Q: What is the target, and where does the binder sit?

A: It is an acetyltransferase from Rhodococcus rhodnii, possibly just one domain. The binder, a nanobody, covers a site made of strands, helical surface, loops and the chain's C-terminal end. All structures and binding outcomes here come from computed predictions, not measurements.

Q: These are the sequences, each numbered sequentially, without an antibody numbering scheme.

Target: MTDTTVVDDPDNSRFVLRVGDAIAAFAEYRDEGAAREFFHTVTEPDFRGRGLARTLVEHALDDAEHRGLRVVPTCEYVAKVVSGEPRYQALVDG

Starting binder: QVQLQESGGGLVQAGGSLRLSCAASGTTVSDNIVGWYRQAPGKEREFVATILRRGSTYYADSVKGRFTISRDNAKNTVYLQMNSLKPEDTAVYYCAVLDMVRGFLFYWGQGTQVTVSS

The two are predicted to dock like this:
């Protein structure tokens, strides 16, 4: 019954993870051409320690891959996730 | 083996300027993504600025227009020019390299203190 969803919120340039109706985490981005910079990731205090930030960021990176975007990981957490997976490493804008 | 040495921090009055330097060894700044991050007391470390291999630069909104990242490839050094400093810029500033040659490893410097007094 636990509803965890991740959706792109392009009006606010962020991916949002919700648990039920509550926003539990979000990853902010900005685009320049075909490059998507992920510059800020927040997990709300009551939702920390559940792996939600990783779920959120992996979804956002999978979406970038599907769209053919290059990724600029200026957020430390996004850079950590990218560094751990060869498929995400291939997305990094050089 | 990778070493990053920050310098140029100090005490400055609001409205002043500082230039931070990050001298790298064991890695080449022009082959990698290099950036500046900062951590204020009681806060999480946050992104400040980055420069990509091709020279493109990215900035946190809070510093855009006031800070400039640059590099000198001959000295293997990355700089952060900080103008119009505010008390909220007070933090330890860290240089970081995402070393794309060594398998996407993050390396951090020891940090340099910047204190902006009102």

The first round tries L98A+F106L in CDR3. What happens?

A: L98 grazes target P73 and S83, while F106 rests on target A79. The pair ranks worse than the start, which remains the running best. No reliable pose emerges, so neither edit can be singled out.

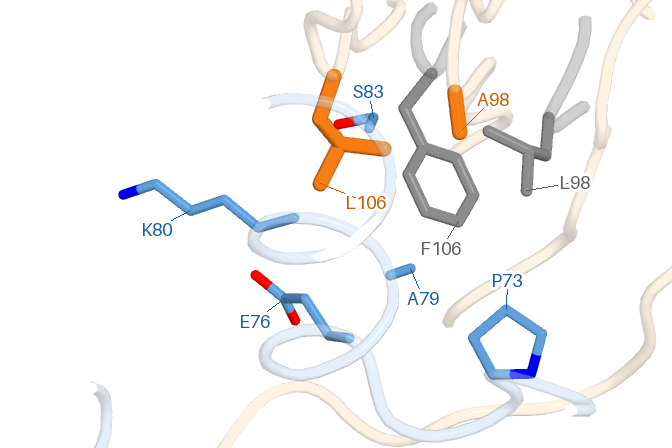
L98A+F106L near target P73, A79 and S83, with old side chains gray, new ones orange and target residues blue. In every panel, a dashed line is a polar contact in that particular model; the text follows the consensus of the predictions, so the two can differ.

Q: What about T50N in CDR2?

A: T50 lies against target T74, as does the binder's F47. This ranks far worse, with no dependable pose. Asparagine lacks threonine's branching and methyl group, which may be needed for a close fit here.

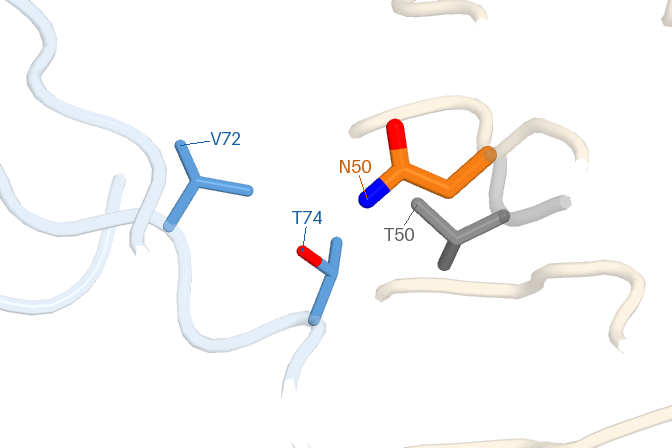
T50N beside target V72 and T74.

Q: And F104L in CDR3?

A: F104 contacts target S83, Q89 and V92. With leucine the design ranks worse, and its placement is uncertain. A smaller, branched side chain probably cannot cover the same surface as the flat ring.

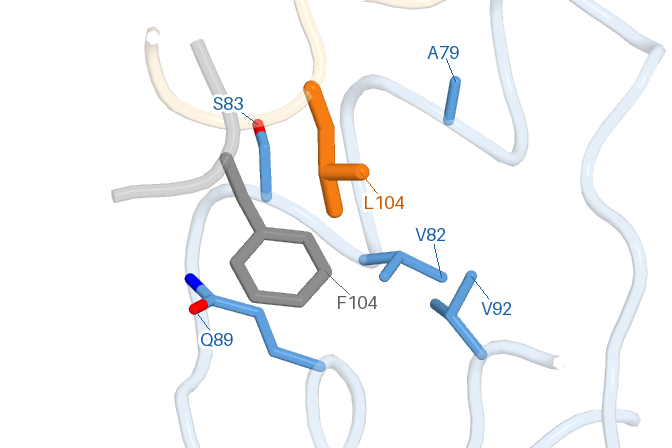
F104L among target A79, V82, S83, Q89 and V92.

Q: How does I33L+Y58T fare?

A: In CDR1, I33 brushes target V92 and D93. In CDR2, Y58 leans on target E37 and V72. The ranking is about level, so the start stays. L33 adds a faint touch on target P73, and T58 keeps E37 but loses V72. The tyrosine ring seems dispensable, though the edits could offset each other.

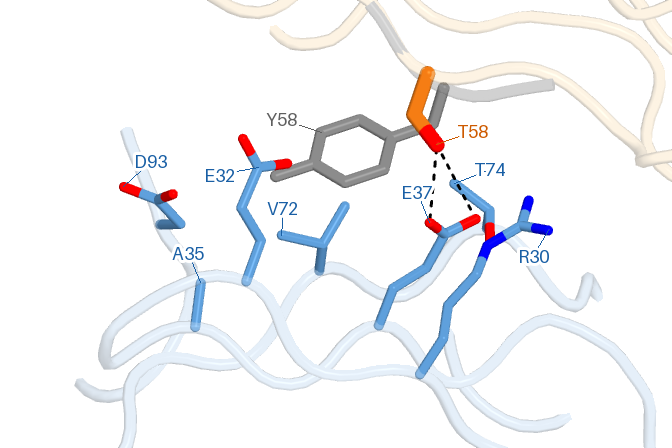
Y58T near target E37 and V72.

Q: What does I33Q do?

A: It replaces the isoleucine loosely touching target V92 and D93. The design ranks better and becomes the running best. Q33 hydrogen-bonds to the backbone of target P73. Its amide likely supplies a specific interaction that neither isoleucine nor leucine can offer.

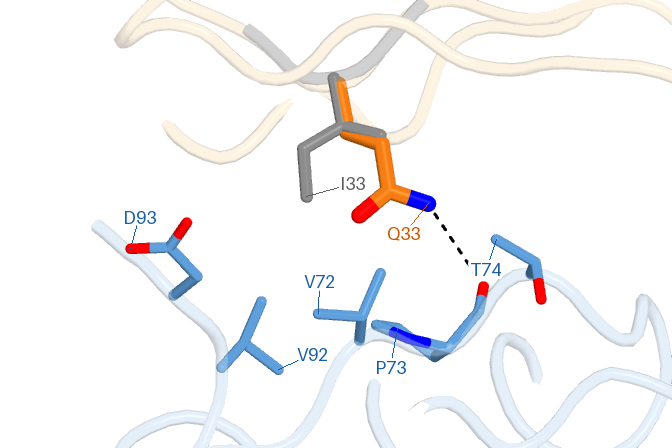
I33Q near target P73, V92 and D93.

Q: Next is R54N+Y58M, both in CDR2.

A: R54 forms a salt bridge with target D93 and contacts G94, but sits near the target's positive R70. Y58 still meets target E37 and V72. Together the edits rank better, and both are carried forward.

N54 only skims G94, while M58 keeps both of tyrosine's partners. Elsewhere, binder L98 settles against target P73, and binder R45 loses its salt bridge to target E76. Relief of charge repulsion may help, but the credit cannot be divided between the edits.

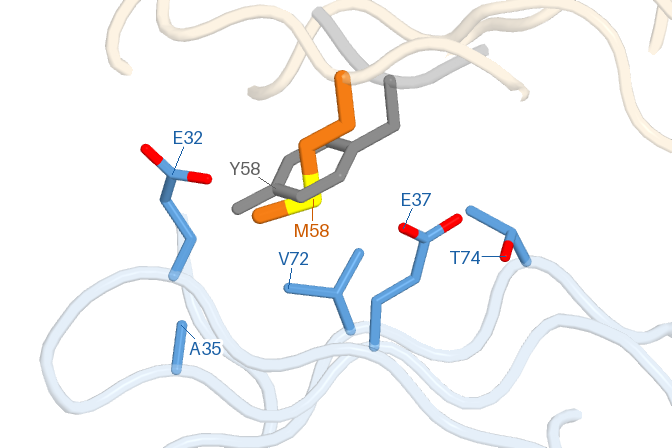
Y58M beside target E37 and V72.

Q: What comes of F104Y+F106L?

A: F104 now sits against target V82, S83, Q89 and V92, and F106 against target E76 and A79. The variant ranks far worse than the running best.

Y104 hydrogen-bonds to target D93 and, through its backbone, to S83, but leaves V82. L106 hardly reaches its partners, and binder W108 loses a hydrogen bond to E76. Looser packing may outweigh the new polar contacts, though either edit could be responsible.

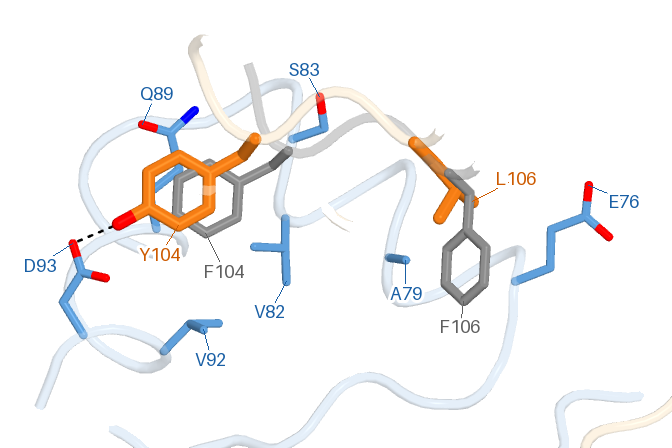
F104Y+F106L near target E76, A79, S83, Q89, V92 and D93.

Q: And M100L, also in CDR3?

A: M100 rests on target V92. The ranking is essentially unchanged, and methionine stays. L100 only brushes V92 and D93, suggesting that close packing at this position matters little.

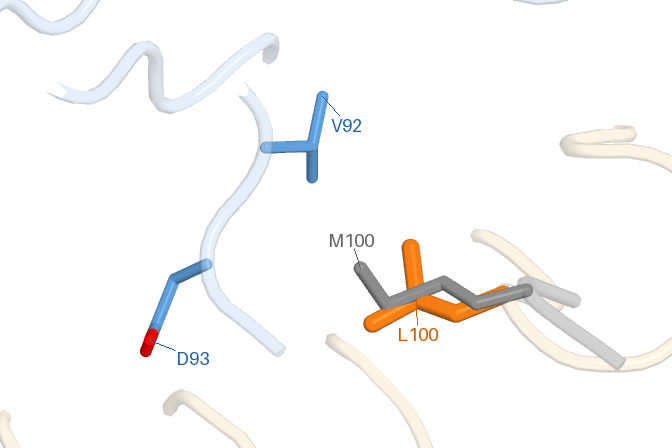
M100L near target V92 and D93.

Q: What happens with R53N in CDR2?

A: R53 lies against G94, the target's last residue. Asparagine ranks worse, despite forming hydrogen bonds to target R70 and D93. Arginine's long, positive side chain may suit the acidic chain end, but the contacts alone do not settle the reason.

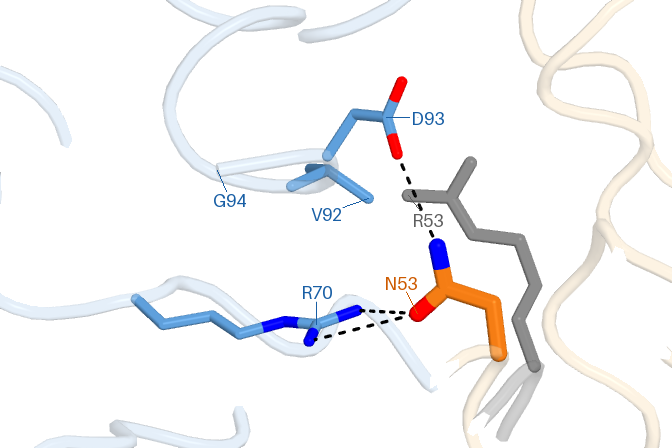
R53N near target R70, D93 and G94.

Q: What about N54W+L98S?

A: N54 has slight contact with target G94, and L98 presses on target P73. This combination ranks far worse and yields no trustworthy pose. Tryptophan might crowd the target's end, or serine might unsettle CDR3, but their effects cannot be separated.

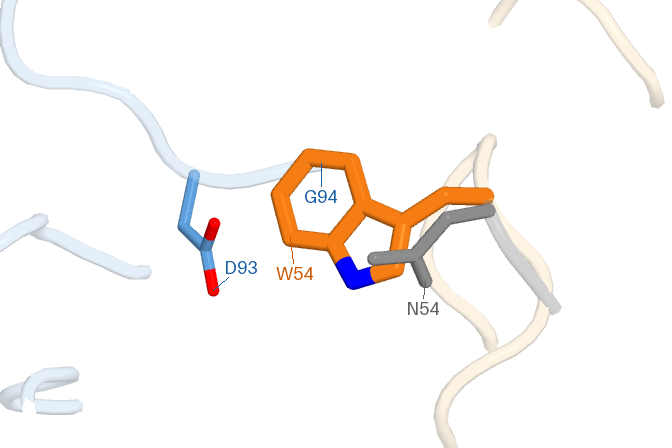
N54W near target D93 and G94, with the variant laid onto the earlier design's pose.

Q: And N54K on its own?

A: Here the asparagine skimming target G94 becomes lysine. It ranks better, making this the running best. K54 forms a salt bridge with target D93 and sits against G94. It plausibly complements the acidic end without the close approach to target R70 that the original arginine makes.

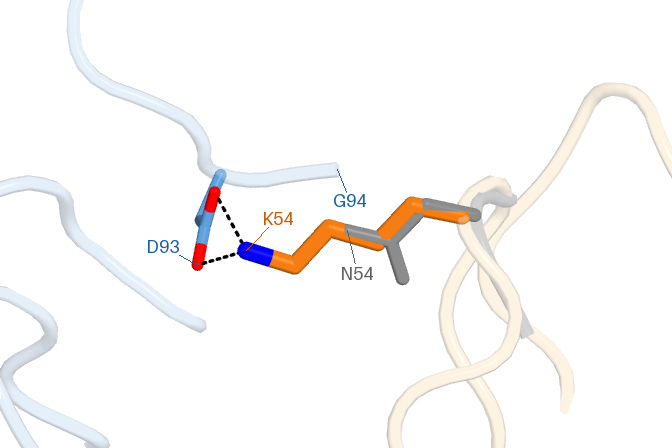
N54K beside target D93 and G94.

Q: How does F104H do?

A: F104 spans target V82, S83, Q89 and V92. Histidine ranks far worse. It keeps only faint contact with S83 and Q89 and loses both valines, while binder K54 loses its salt bridge. A smaller, more polar ring appears poorly suited to this partly hydrophobic patch.

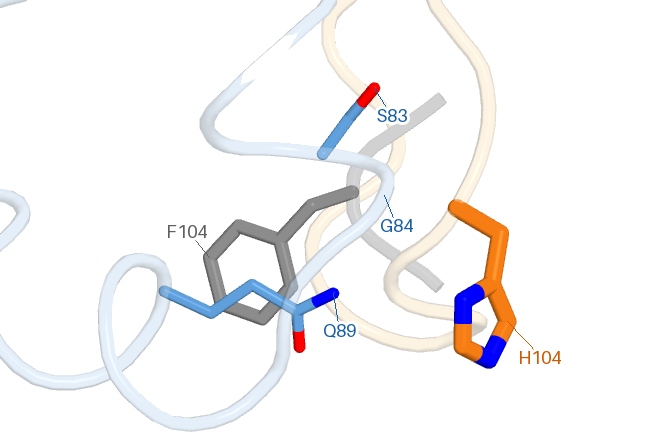
F104H near target S83, G84 and Q89, with the old binder laid onto the new pose.

Q: What follows from L98G?

A: It removes the side chain resting on target P73. The design ranks better and takes over as the running best.

G98 has no lasting target contact. Binder L52 now reaches target G94, and binder R53 makes a backbone-to-backbone hydrogen bond with it, although R53 also approaches target R70 and K54 loses its salt bridge to target D93. Binder F104 now lies against target P73, A79, V82 and V92.

Glycine may give CDR3 the room or flexibility to reseat. Alanine and serine appear here only alongside other edits, so it is unclear whether they could do the same.

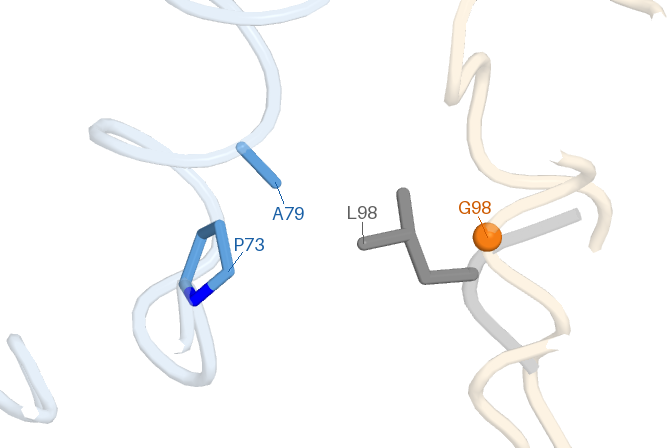
L98G near target P73 and A79.

Q: What about K54Y+F106L?

A: K54 now lies against target G94 with a backbone-to-backbone hydrogen bond, and F106 rests on target A79. The pair ranks far worse. Y54 still contacts G94 but loses the hydrogen bond and the positive charge, while L106 meets target A79 and K80. Every variant containing F106L ranks worse, which makes that edit suspect, but it is never tested alone.

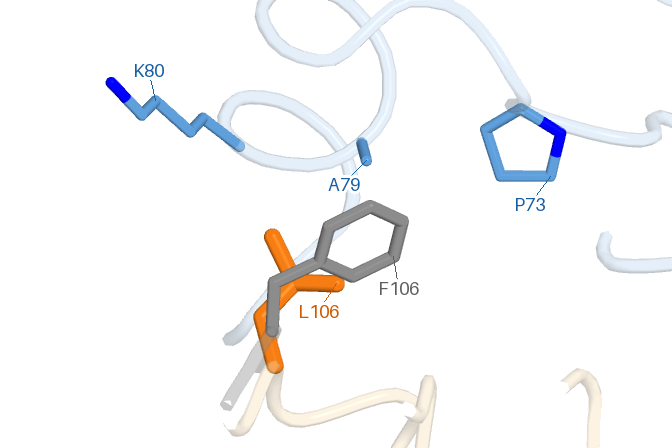
F106L near target P73, A79 and K80.

Q: And F104M?

A: F104 occupies the hydrophobic patch of target P73, A79, V82 and V92. With methionine, the design ranks far worse. M104 keeps most of those partners but loses A79, and binder G103 loses its backbone hydrogen bond to target Q89. Hydrophobicity alone seems insufficient, and the rigid ring may also help position the loop.

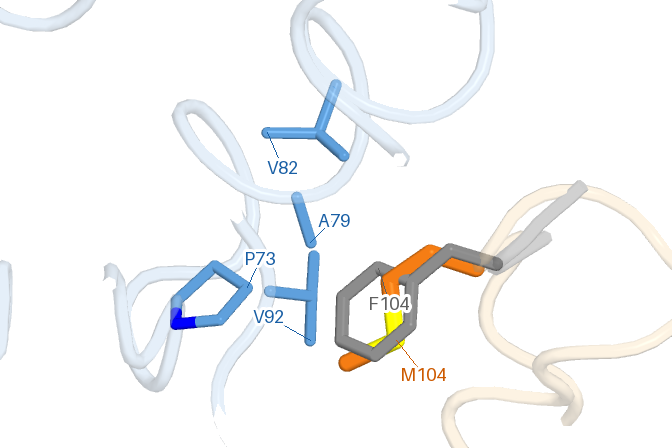
F104M among target P73, A79, V82 and V92.

Q: How does M58R+G103Y turn out?

A: M58 contacts target E37 and V72, and the backbone of G103, in CDR3, hydrogen-bonds to target Q89. This variant ranks far worse, leaving the running best in place.

R58 forms salt bridges with target E32 and E37 but gives up V72. Y103 only grazes target G84 and Q89, without the hydrogen bond, and binder R53 loses its backbone bond to target G94. The loop may need glycine, or arginine may shift the pose. Either way, the new salt bridges do not compensate.

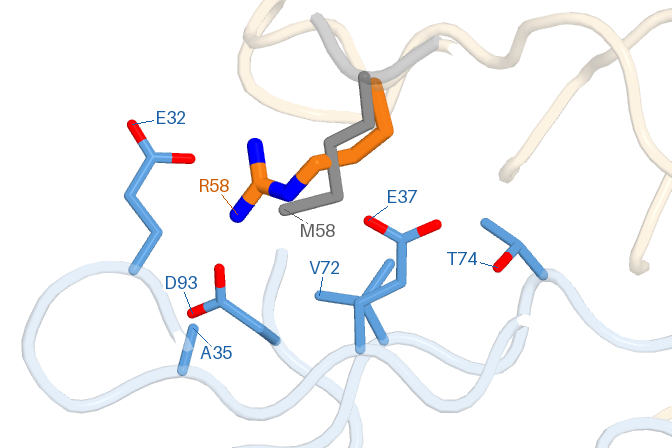
M58R near target E32, E37 and V72.

Q: Which design is best overall?

A: The one from round 13, carrying I33Q+R54K+Y58M+L98G relative to the start. It ranks far better than the starting binder, and its interface is predicted with confidence.

Final binder: QVQLQESGGGLVQAGGSLRLSCAASGTTVSDNQVGWYRQAPGKEREFVATILRKGSTMYADSVKGRFTISRDNAKNTVYLQMNSLKPEDTAVYYCAVGDMVRGFLFYWGQGTQVTVSS

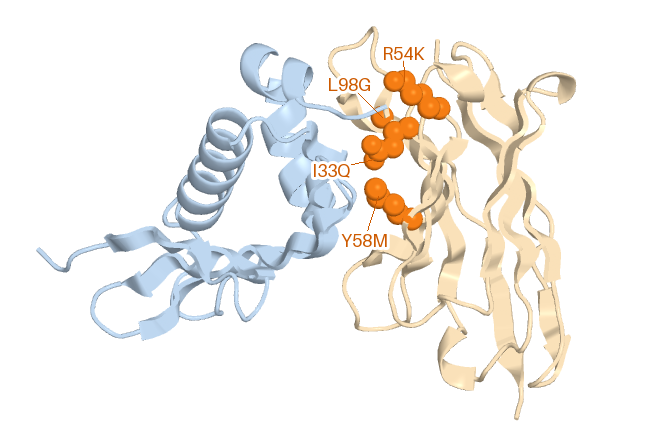
The whole final complex, with the target pale blue, the binder pale orange and side chains that differ from the start as orange spheres.

Q: What does this target want from a binder?

A: The predictions favor phenylalanine at binder position 104, covering target P73, A79, V82 and V92. They also favor glutamine at 33 to bond with the P73 backbone, and compact threonine at 50 against target T74. Positive side chains at 53 and 54, arginine and lysine respectively, suit the target's C-terminal end, and glycine is preferred over leucine at 98.

In the binder's framework, Y37 and F47 meet target T74, R45 and W108 meet target E76, and D61 pairs with target R30, though none is tested by an edit. Binder positions 58 and 100 look more tolerant. Keeping G103 and F106 is prudent, although the evidence comes only from paired edits.

The predictions argue against leucine, methionine or histidine at 104, asparagine at 50 or 53, and giving up close packing or backbone bonds merely to add side-chain hydrogen bonds or salt bridges.